User: The target is a lipoprotein from Cyanophyceae, possibly a single domain of it: MWCKYSFITSVSLSLALLVTGCENKTSQCQRLIQVVNEGNALIDQNKGKQAITSLQLSKDLEAIDTALEELKLADPKLKEYQSRFQKVFDNLSQAIAKAAKALAAAKTAEASPTGREKIKKARTEIDTALTAAAKTAGKESDTLMNDLNKHCSQSE

The starting design is a 66-residue minibinder: MKKYTEKQKELIKSGLYSFEISIYIIIEDILPKIDKIEDFLIENAGNPEGIEEFKKLKKELSEVII

Predicted starting complex, target first:
């Protein structure tokens, strides 16, 4: 409301534009947090009971990256967090896809020396892909989540 | 870090989310099942009783959702 008058007067910023400039920080925070929480829930669905490693999970994580890209945020810090979360979910999506393919290969192994080599290879691929993702994307996500909540805190 | 205490698992369950820990929990669910299959193949390949155990171990791995 107040923003709309300012943007109408300041046409030089014409594209950025009127829409994004009218939304307050709290609403932008809620939209970003909501998308990130949806992404976290995809991983969380199986913690503590069964882990999943699937091409569908990888595809769903890519959809989170798309949803993040489509957020129109004006707050500079929220735009930074948005970009960093996109890298997180892209990294996770790729790692999950690699692990899912390796797990599928392991499931086809036969009781033979060739099957043993398939199992050994799959183990290495899964461990390497998911461990790297935990150390990079997982750690980054945990840092980002803390920073996002702190930035969006009203009492700060 | 590859092992998680019951306290850490409770924190995740209570909604104090950690992406890093959640990924390690996924690793700790998958890799032991694969290790059991690999150990079996080292020790038992070609044994008729081993074939049934191998099928059992593969079934457990297949119950990891994809």
């Amino acid at each position: 409301m107040w923003c709309k008058y300012s943007f109408i007067t300041s046409v030089s910023l014409s594209l950025a534009l009127l829409v994004t400039g009218c939304e307050n920080k709290t609403s932008q925070c809620q939209r970003l947090i909501q998308v990130v929480n949806e992404g976290n829930a995809l991983i969380d669905q199986n913690k503590g009971k069964q882990a999943i490693t699937s091409l569908q999970l990888s595809k769903d994580l890519e959809a989170i990256d798309t949803a993040l890209e489509e957020l129109k945020l004006a707050d500079p810090k929220l735009k930074e967090y948005q970009s960093r979360f996109q890298k997180v979910f892209d990294n996770l999506s790729q790692a999950i896809a690699k692990a899912a393919k390796a797990l599928a290969a392991a499931k086809t192994a036969e009781a033979s020396p060739t099957g043993r080599e398939k199992i050994k290879k799959a183990r290495t691929e899964i461990d390497t892909a998911l461990t790297a993702a935990a150390k990079t994307a997982g750690k980054e996500s945990d840092t980002l989540m803390n920073d996002l909540n702190k930035h969006c805190s009203q009492s700060e | 870090m590859k092992k998680y205490t019951e306290k850490q698992k409770e924190l995740i369950k209570s909604g104090l989310y950690s992406f890093e820990i959640s990924i390690y929990i996924i690793i700790e669910d998958i890799l032991p099942k694969i290790d059991k299959i690999e150990d079996f193949l080292i020790e038992n390949a070609g044994n008729p009783e081993g074939i049934e155990e191998f099928k059992k171990l593969k079934k457990e791995l297949s119950e990891v959702i994809i």

How does it sit?

Expert: Every structure and binding effect here comes from computation, not measurement. The binder's helix 2 runs along the target's helices. At one end, its F19 nestles among the target's I43, V88, F89 and L92. Its I23, I27 and L31 follow the target from A134 to R123, and L41 and I42 reach the target's R116. Binder helix 3 lays F54, K58 and L61 against the target's L103 to A111 stretch.

User: Would the L61Y variant bind better or worse than the starting design?

Expert: Worse, by prediction. The binder's L61 rests against the target's L103, A106 and K107, whereas tyrosine only grazes L103. Its hydroxyl may be hard to accommodate on this largely nonpolar patch. The starting design remains the incumbent, the best so far.

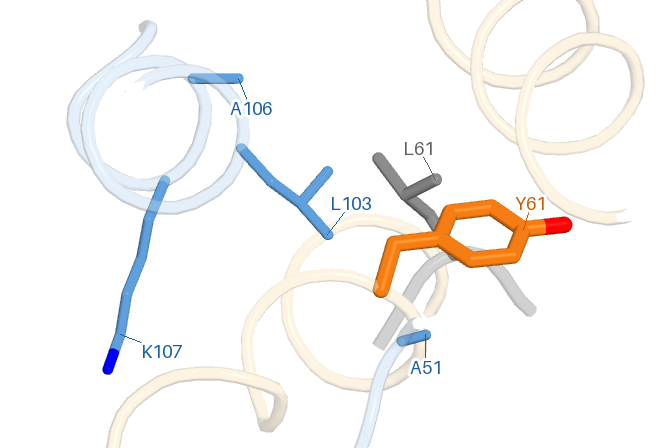
L61Y near the target's A51, L103, A106 and K107, with the old side chain gray, the new one orange and target residues blue. Each close-up shows one of several predicted models, with close polar atoms joined by dashes; the text counts only contacts that most of the models share.

User: Tell me if I42D compromises binding.

Expert: It doesn't; it is predicted to strengthen it. Isoleucine simply leans on the target's R116. Aspartate keeps that contact and adds a salt bridge, so pairing the charge probably explains the gain. This design becomes the incumbent.

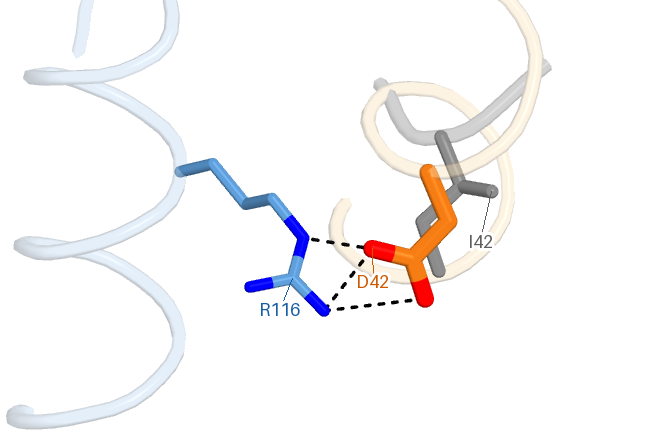
I42D beside the target's R116.

User: Do I30M and L41M together make a weaker binder?

Expert: Yes, a far weaker one in the model. M30 still meets the target's I126, and M41 keeps the target's A111 and R116 while adding G115. Elsewhere, the binder's Y17, L31 and E38 lose the target's D44, I126 and I119, respectively. Flexible methionines may hold helix 2 less precisely, but neither can be blamed individually. Both are dropped.

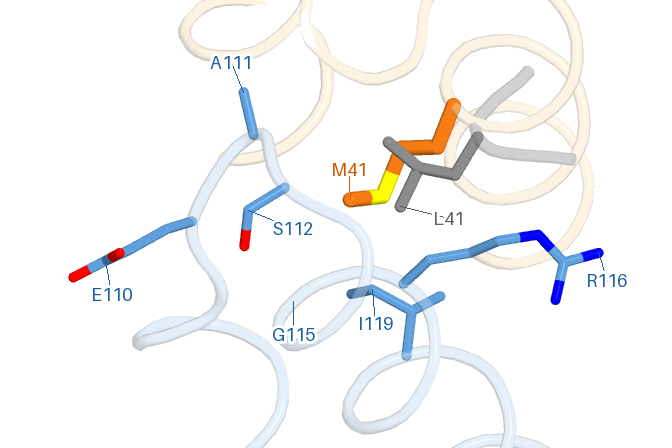
L41M with the target's E110, A111, S112, G115, R116 and I119.

User: Does I27L with F54Y improve binding?

Expert: No, predicted binding stays about the same. L27 reaches the target's I126 and T131 as well as L130, while the binder's L31 loses I126. Y54 stays against the target's E110 and A111 and adds hydrogen bonds to the backbone of A109 and E110. The new contacts bring no net gain, and the incumbent stands.

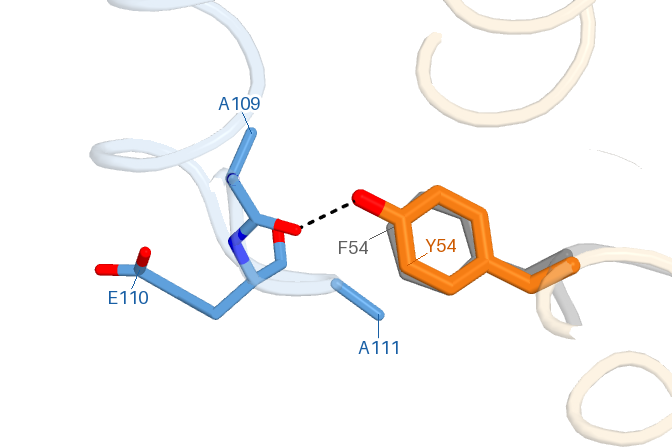
F54Y beside the target's A109, E110 and A111.

User: Is my colleague right that K33R binds more poorly than the incumbent?

Expert: No, computed binding is comparable. Neither lysine nor arginine at this helix 2 position keeps steady contact with the target, and the charge is unchanged. K33 stays.

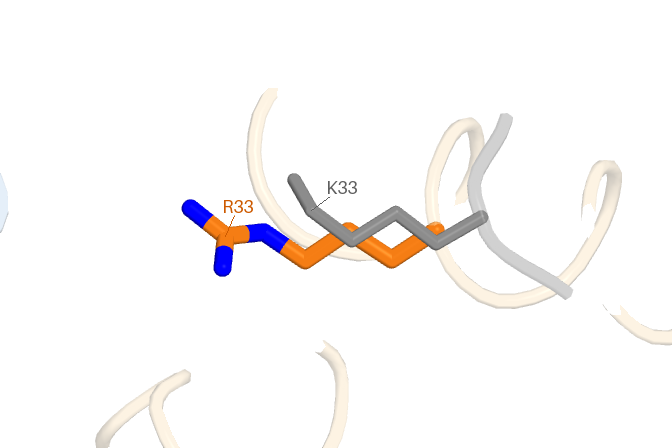
K33R, with no target residue close enough to draw.

User: What happens to binding with L61D?

Expert: Predicted binding falls sharply. Aspartate gives up leucine's hold on the target's L103 and A106 and only brushes K107. Other contacts rearrange, with the binder's I37 and E38 losing the target's I119 and F54 picking it up. A short, charged side chain seems a poor cover for this patch, even with a lysine nearby. L61 stays.

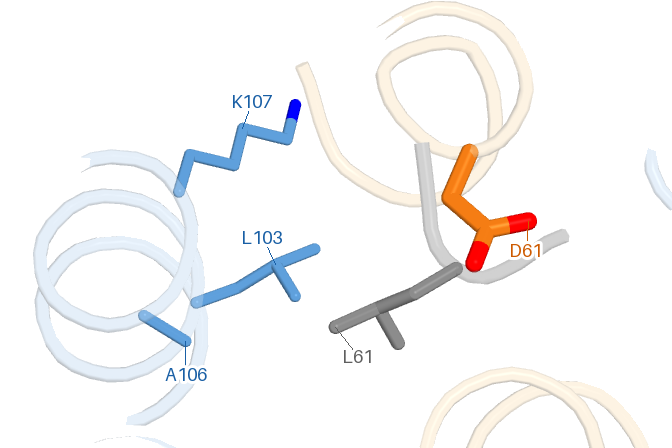
L61D near the target's L103, A106 and K107.

User: Would F54Y alone bind better or worse than the incumbent?

Expert: Neither; the prediction is about the same. Tyrosine again keeps the ring against the target's E110 and A111 and hydrogen-bonds to the backbone of A109 and E110. The binder's I65 also picks up the target's Q50. The new bonds may only repay the cost of taking those polar groups out of water. The incumbent is unchanged.

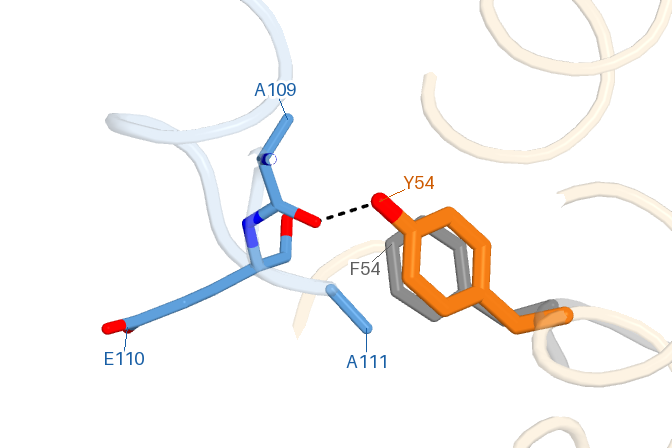
F54Y against the target's A109, E110 and A111.

User: Tell me if E20Y with L61K compromises binding.

Expert: Yes, predicted binding is severely compromised. In the incumbent, E20 lies against the target's A134, G138 and K139, with a backbone hydrogen bond to D142 despite their like charges, and L61 covers the patch at the target's L103. The variant cannot be placed reliably, so its contacts are unknown. A charge at 61 is a plausible problem, but E20Y could also contribute. Neither is kept.

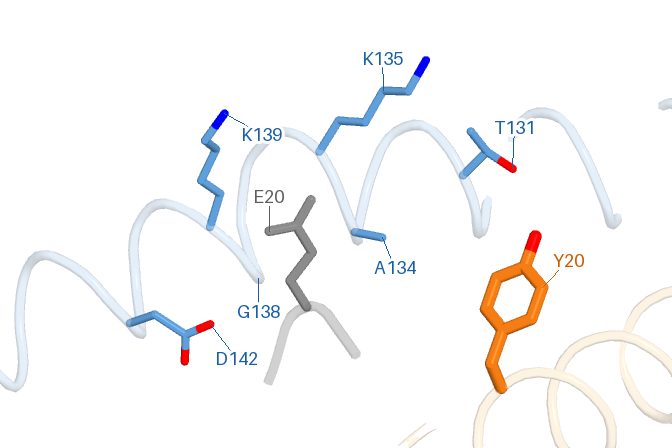
E20Y, with the variant laid onto the earlier design's pose, near the target's T131, A134, K135, G138, K139 and D142.

User: Does F54Y with K58M weaken the binder?

Expert: No, it is predicted to be stronger. Y54 makes the same hydrogen bonds as before. M58 trades lysine's hydrogen bonds to the target's K107 and A109 backbone for side-chain packing against K107. The binder's S62 gains a backbone hydrogen bond with that K107, and V64 meets the target's L103.

Since F54Y alone is neutral, K58M appears to make the difference, perhaps in cooperation with Y54. Methionine may suit the hydrocarbon stem of the target's lysine while removing a nearby like charge. Both substitutions enter the incumbent.

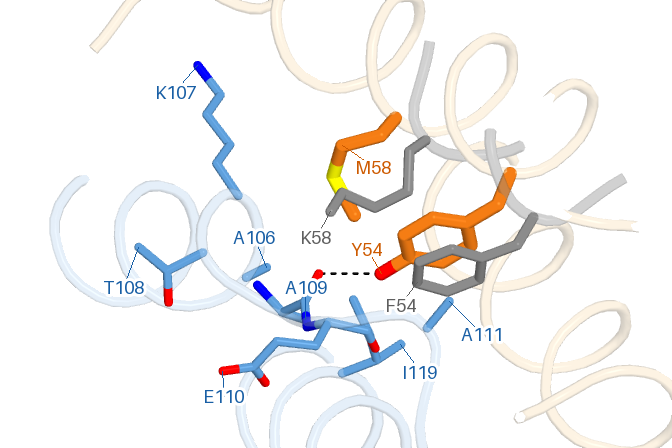
F54Y and K58M with the target's A106 through A111 and I119.

User: Do S18N and D35K make it bind better?

Expert: No, modelled binding hardly moves. N18 loses serine's hydrogen bond to the target's D142. K35 still touches the target's R123 but forfeits the salt bridge. The binder's E38 now pairs with R123 instead, which may cushion the charge reversal. Neither substitution is carried forward.

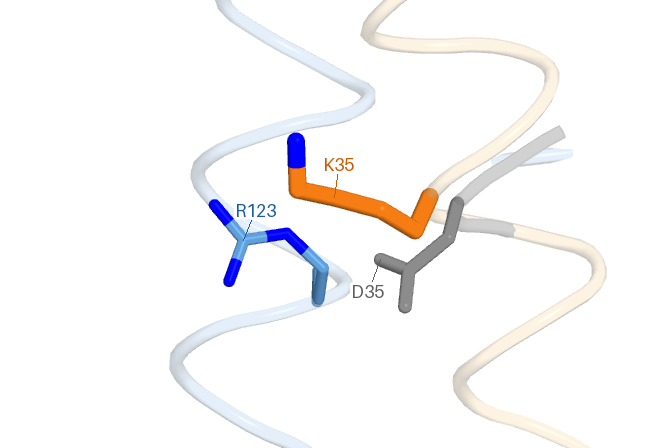
D35K beside the target's R123.

User: My colleague thinks I65K binds more poorly than the incumbent. Is that true?

Expert: No, the two are predicted to bind comparably. In the binder's tail, isoleucine touches the target's I52, whereas lysine lies by G48 and K49 and makes a backbone-to-backbone hydrogen bond with K49. The neighboring I66 trades the target's A100 for S54. The tail seems able to settle in different ways at little cost. I65 stays.

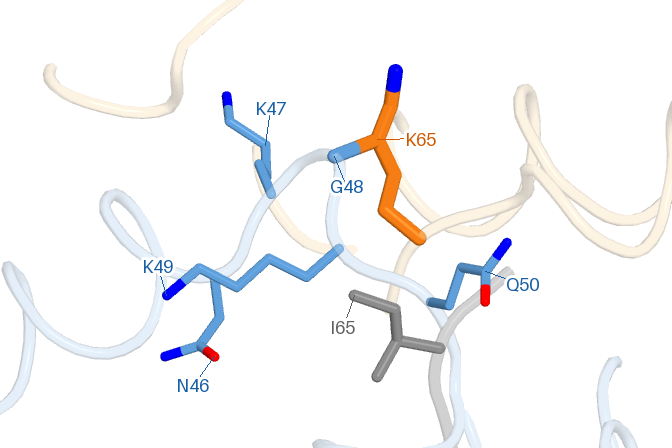
I65K, with the old binder laid onto the new pose, near the target's N46 through Q50.

User: What happens if K33R goes into the current incumbent?

Expert: Predicted binding stays put. K33 now just skims the target's Q50, and arginine makes no lasting contact, so little is at stake. The incumbent keeps its lysine.

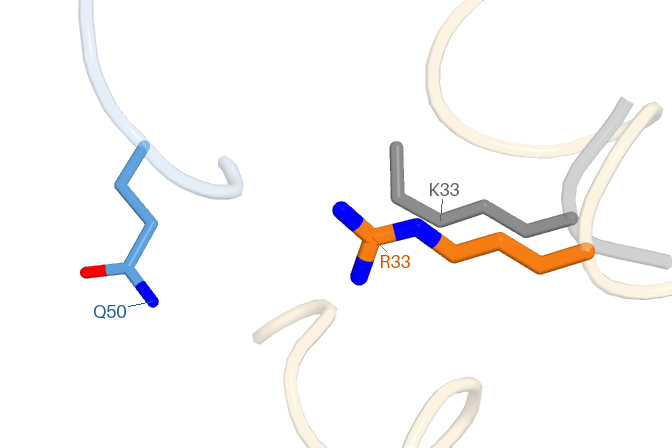
K33R near the target's Q50.

User: Would K3R with L61F bind better or worse than the incumbent?

Expert: Better, according to the prediction. K3, near the binder's N terminus, has no steady partner, but arginine forms a salt bridge with the target's D127 and a hydrogen bond to T131. F61 keeps leucine's contacts with the target's L103, A106 and K107, which fits the idea that tyrosine's trouble is its hydroxyl. The binder's I66 gains backbone hydrogen bonds with the target's K49 and S54, while I30 and L31 lose the target's I126. Either substitution could supply the gain, and both join the incumbent.

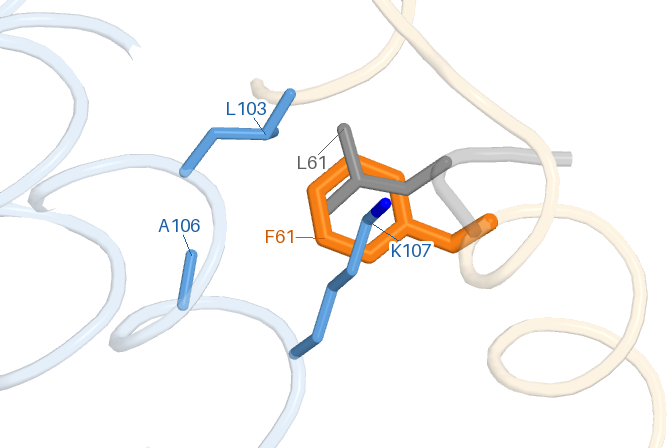
L61F against the target's L103, A106 and K107.

User: Tell me if L41K with F61R compromises binding.

Expert: Yes, it is predicted to be far weaker. K41 leaves leucine's place against the target's A111 and R116, instead touching I119 and hydrogen-bonding to the A109 backbone. R61 holds none of phenylalanine's contacts, and the whole binder shifts. Replacing nonpolar contacts with positive charges near the target's K107 and R116 probably unseats it, though each substitution's share is unclear. Both are discarded.

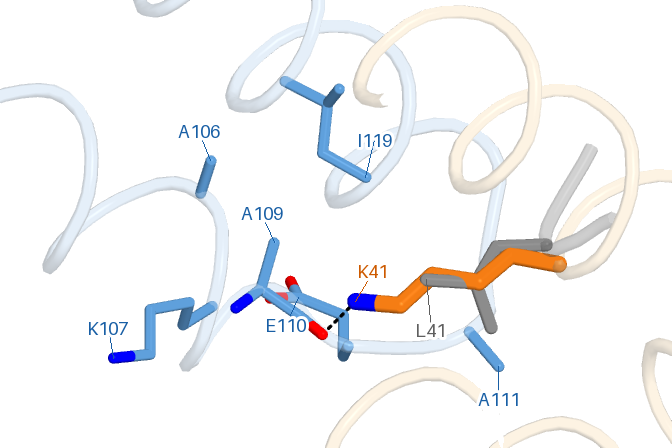
L41K, with the old binder laid onto the new pose, near the target's A106, K107, A109, E110, A111 and I119.

User: Does I27L with E38I make a weaker binder?

Expert: Yes, weaker in the model. L27 adds the target's I126 to L130 and T131. I38 touches the target's I119 and K120 as glutamate does, but has no negative charge for this basic region. The binder's I37 loses the target's I119, and G46 loses its backbone hydrogen bond with the target's A111. I27L does no evident harm alongside F54Y earlier, so E38I is the likelier cause, although it is not isolated. The incumbent holds.

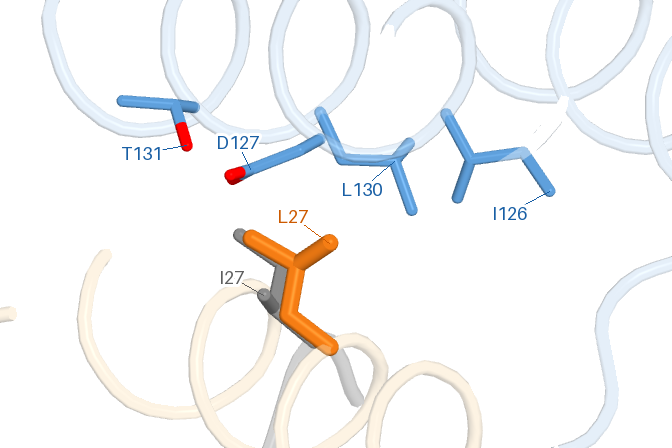
I27L with the target's I126, D127, L130 and T131.

User: Does F19L with I27L improve binding?

Expert: No, it is predicted to bind worse. L19 keeps the target's I43, L92, G138 and S141 and the backbone hydrogen bond with D142, but no longer reaches N40, V88 or F89. L27 again adds the target's I126. Leucine probably underfills the pocket that the ring occupies, though the paired substitution leaves that uncertain. Neither is adopted.

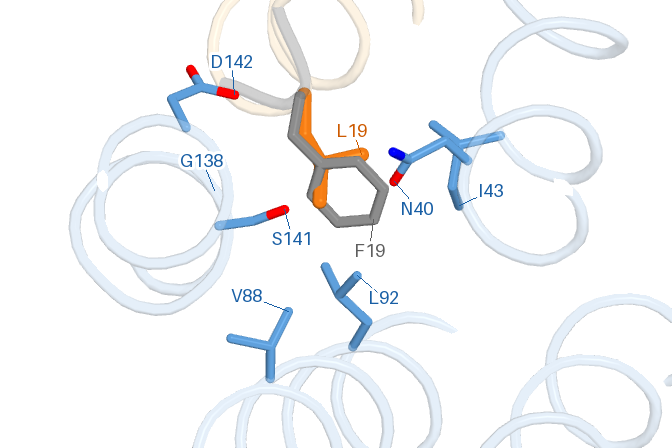
F19L among the target's N40, I43, V88, L92, G138, S141 and D142.

User: Is it true, as my colleague thinks, that S18F with G46Y binds more poorly than the incumbent?

Expert: Yes, the prediction agrees with your colleague. F18 leans on the target's D142 without serine's hydrogen bond. Y46 lies against the target's A111, S112 and P113 but loses glycine's backbone hydrogen bond with A111. The earlier S18N design gives up the D142 bond with no net loss, so ring bulk or a disturbed glycine loop may matter more. Both are left out.

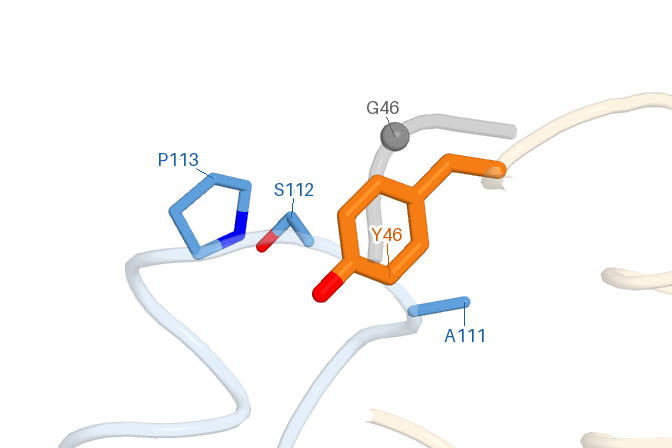
G46Y beside the target's A111, S112 and P113.

User: Which design is best overall, and what does this target want?

Expert: The best carries K3R, I42D, F54Y, K58M and L61F. It is predicted to bind far better than the start, with a confidently modelled interface: MKRYTEKQKELIKSGLYSFEISIYIIIEDILPKIDKIEDFLDENAGNPEGIEEYKKLMKEFSEVII

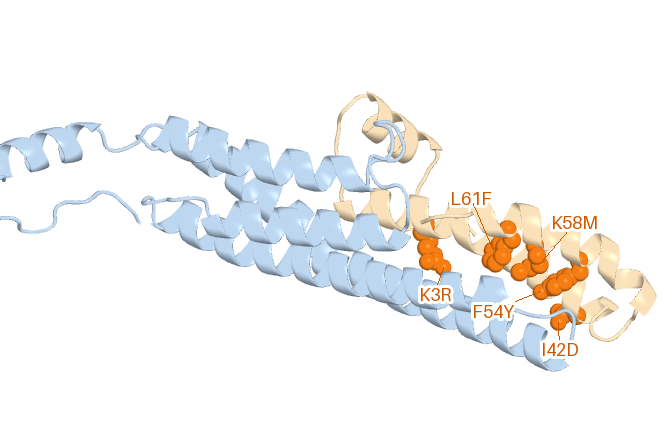
The whole final complex, target pale blue and binder pale orange, with side chains that differ from the start as orange spheres.

The predictions favor a nonpolar core with complementary charges around it. On the binder, that means F19 filling the pocket by the target's V88, F89 and L92, I23 and I27 along the target's L130, and L41 against the target's A111 and R116. Helix 3 does best with methionine at 58 and phenylalanine or leucine at 61, covering the target's L103 to K107 patch. Either phenylalanine or tyrosine serves at 54.

Among the charges, the clearest predicted gain is an acid at binder position 42 facing the target's R116. The predictions also favor an acid at 38 near the target's K120 and arginine at 3 reaching the target's D127, though this evidence comes from paired substitutions. Binder positions 33 and 65 tolerate the changes tried.

Above all, the predictions argue against polar or charged groups at binder position 61. More tentatively, they disfavor a smaller side chain at 19, lysine at 41, paired methionines at 30 and 41, and paired bulky rings at 18 and 46.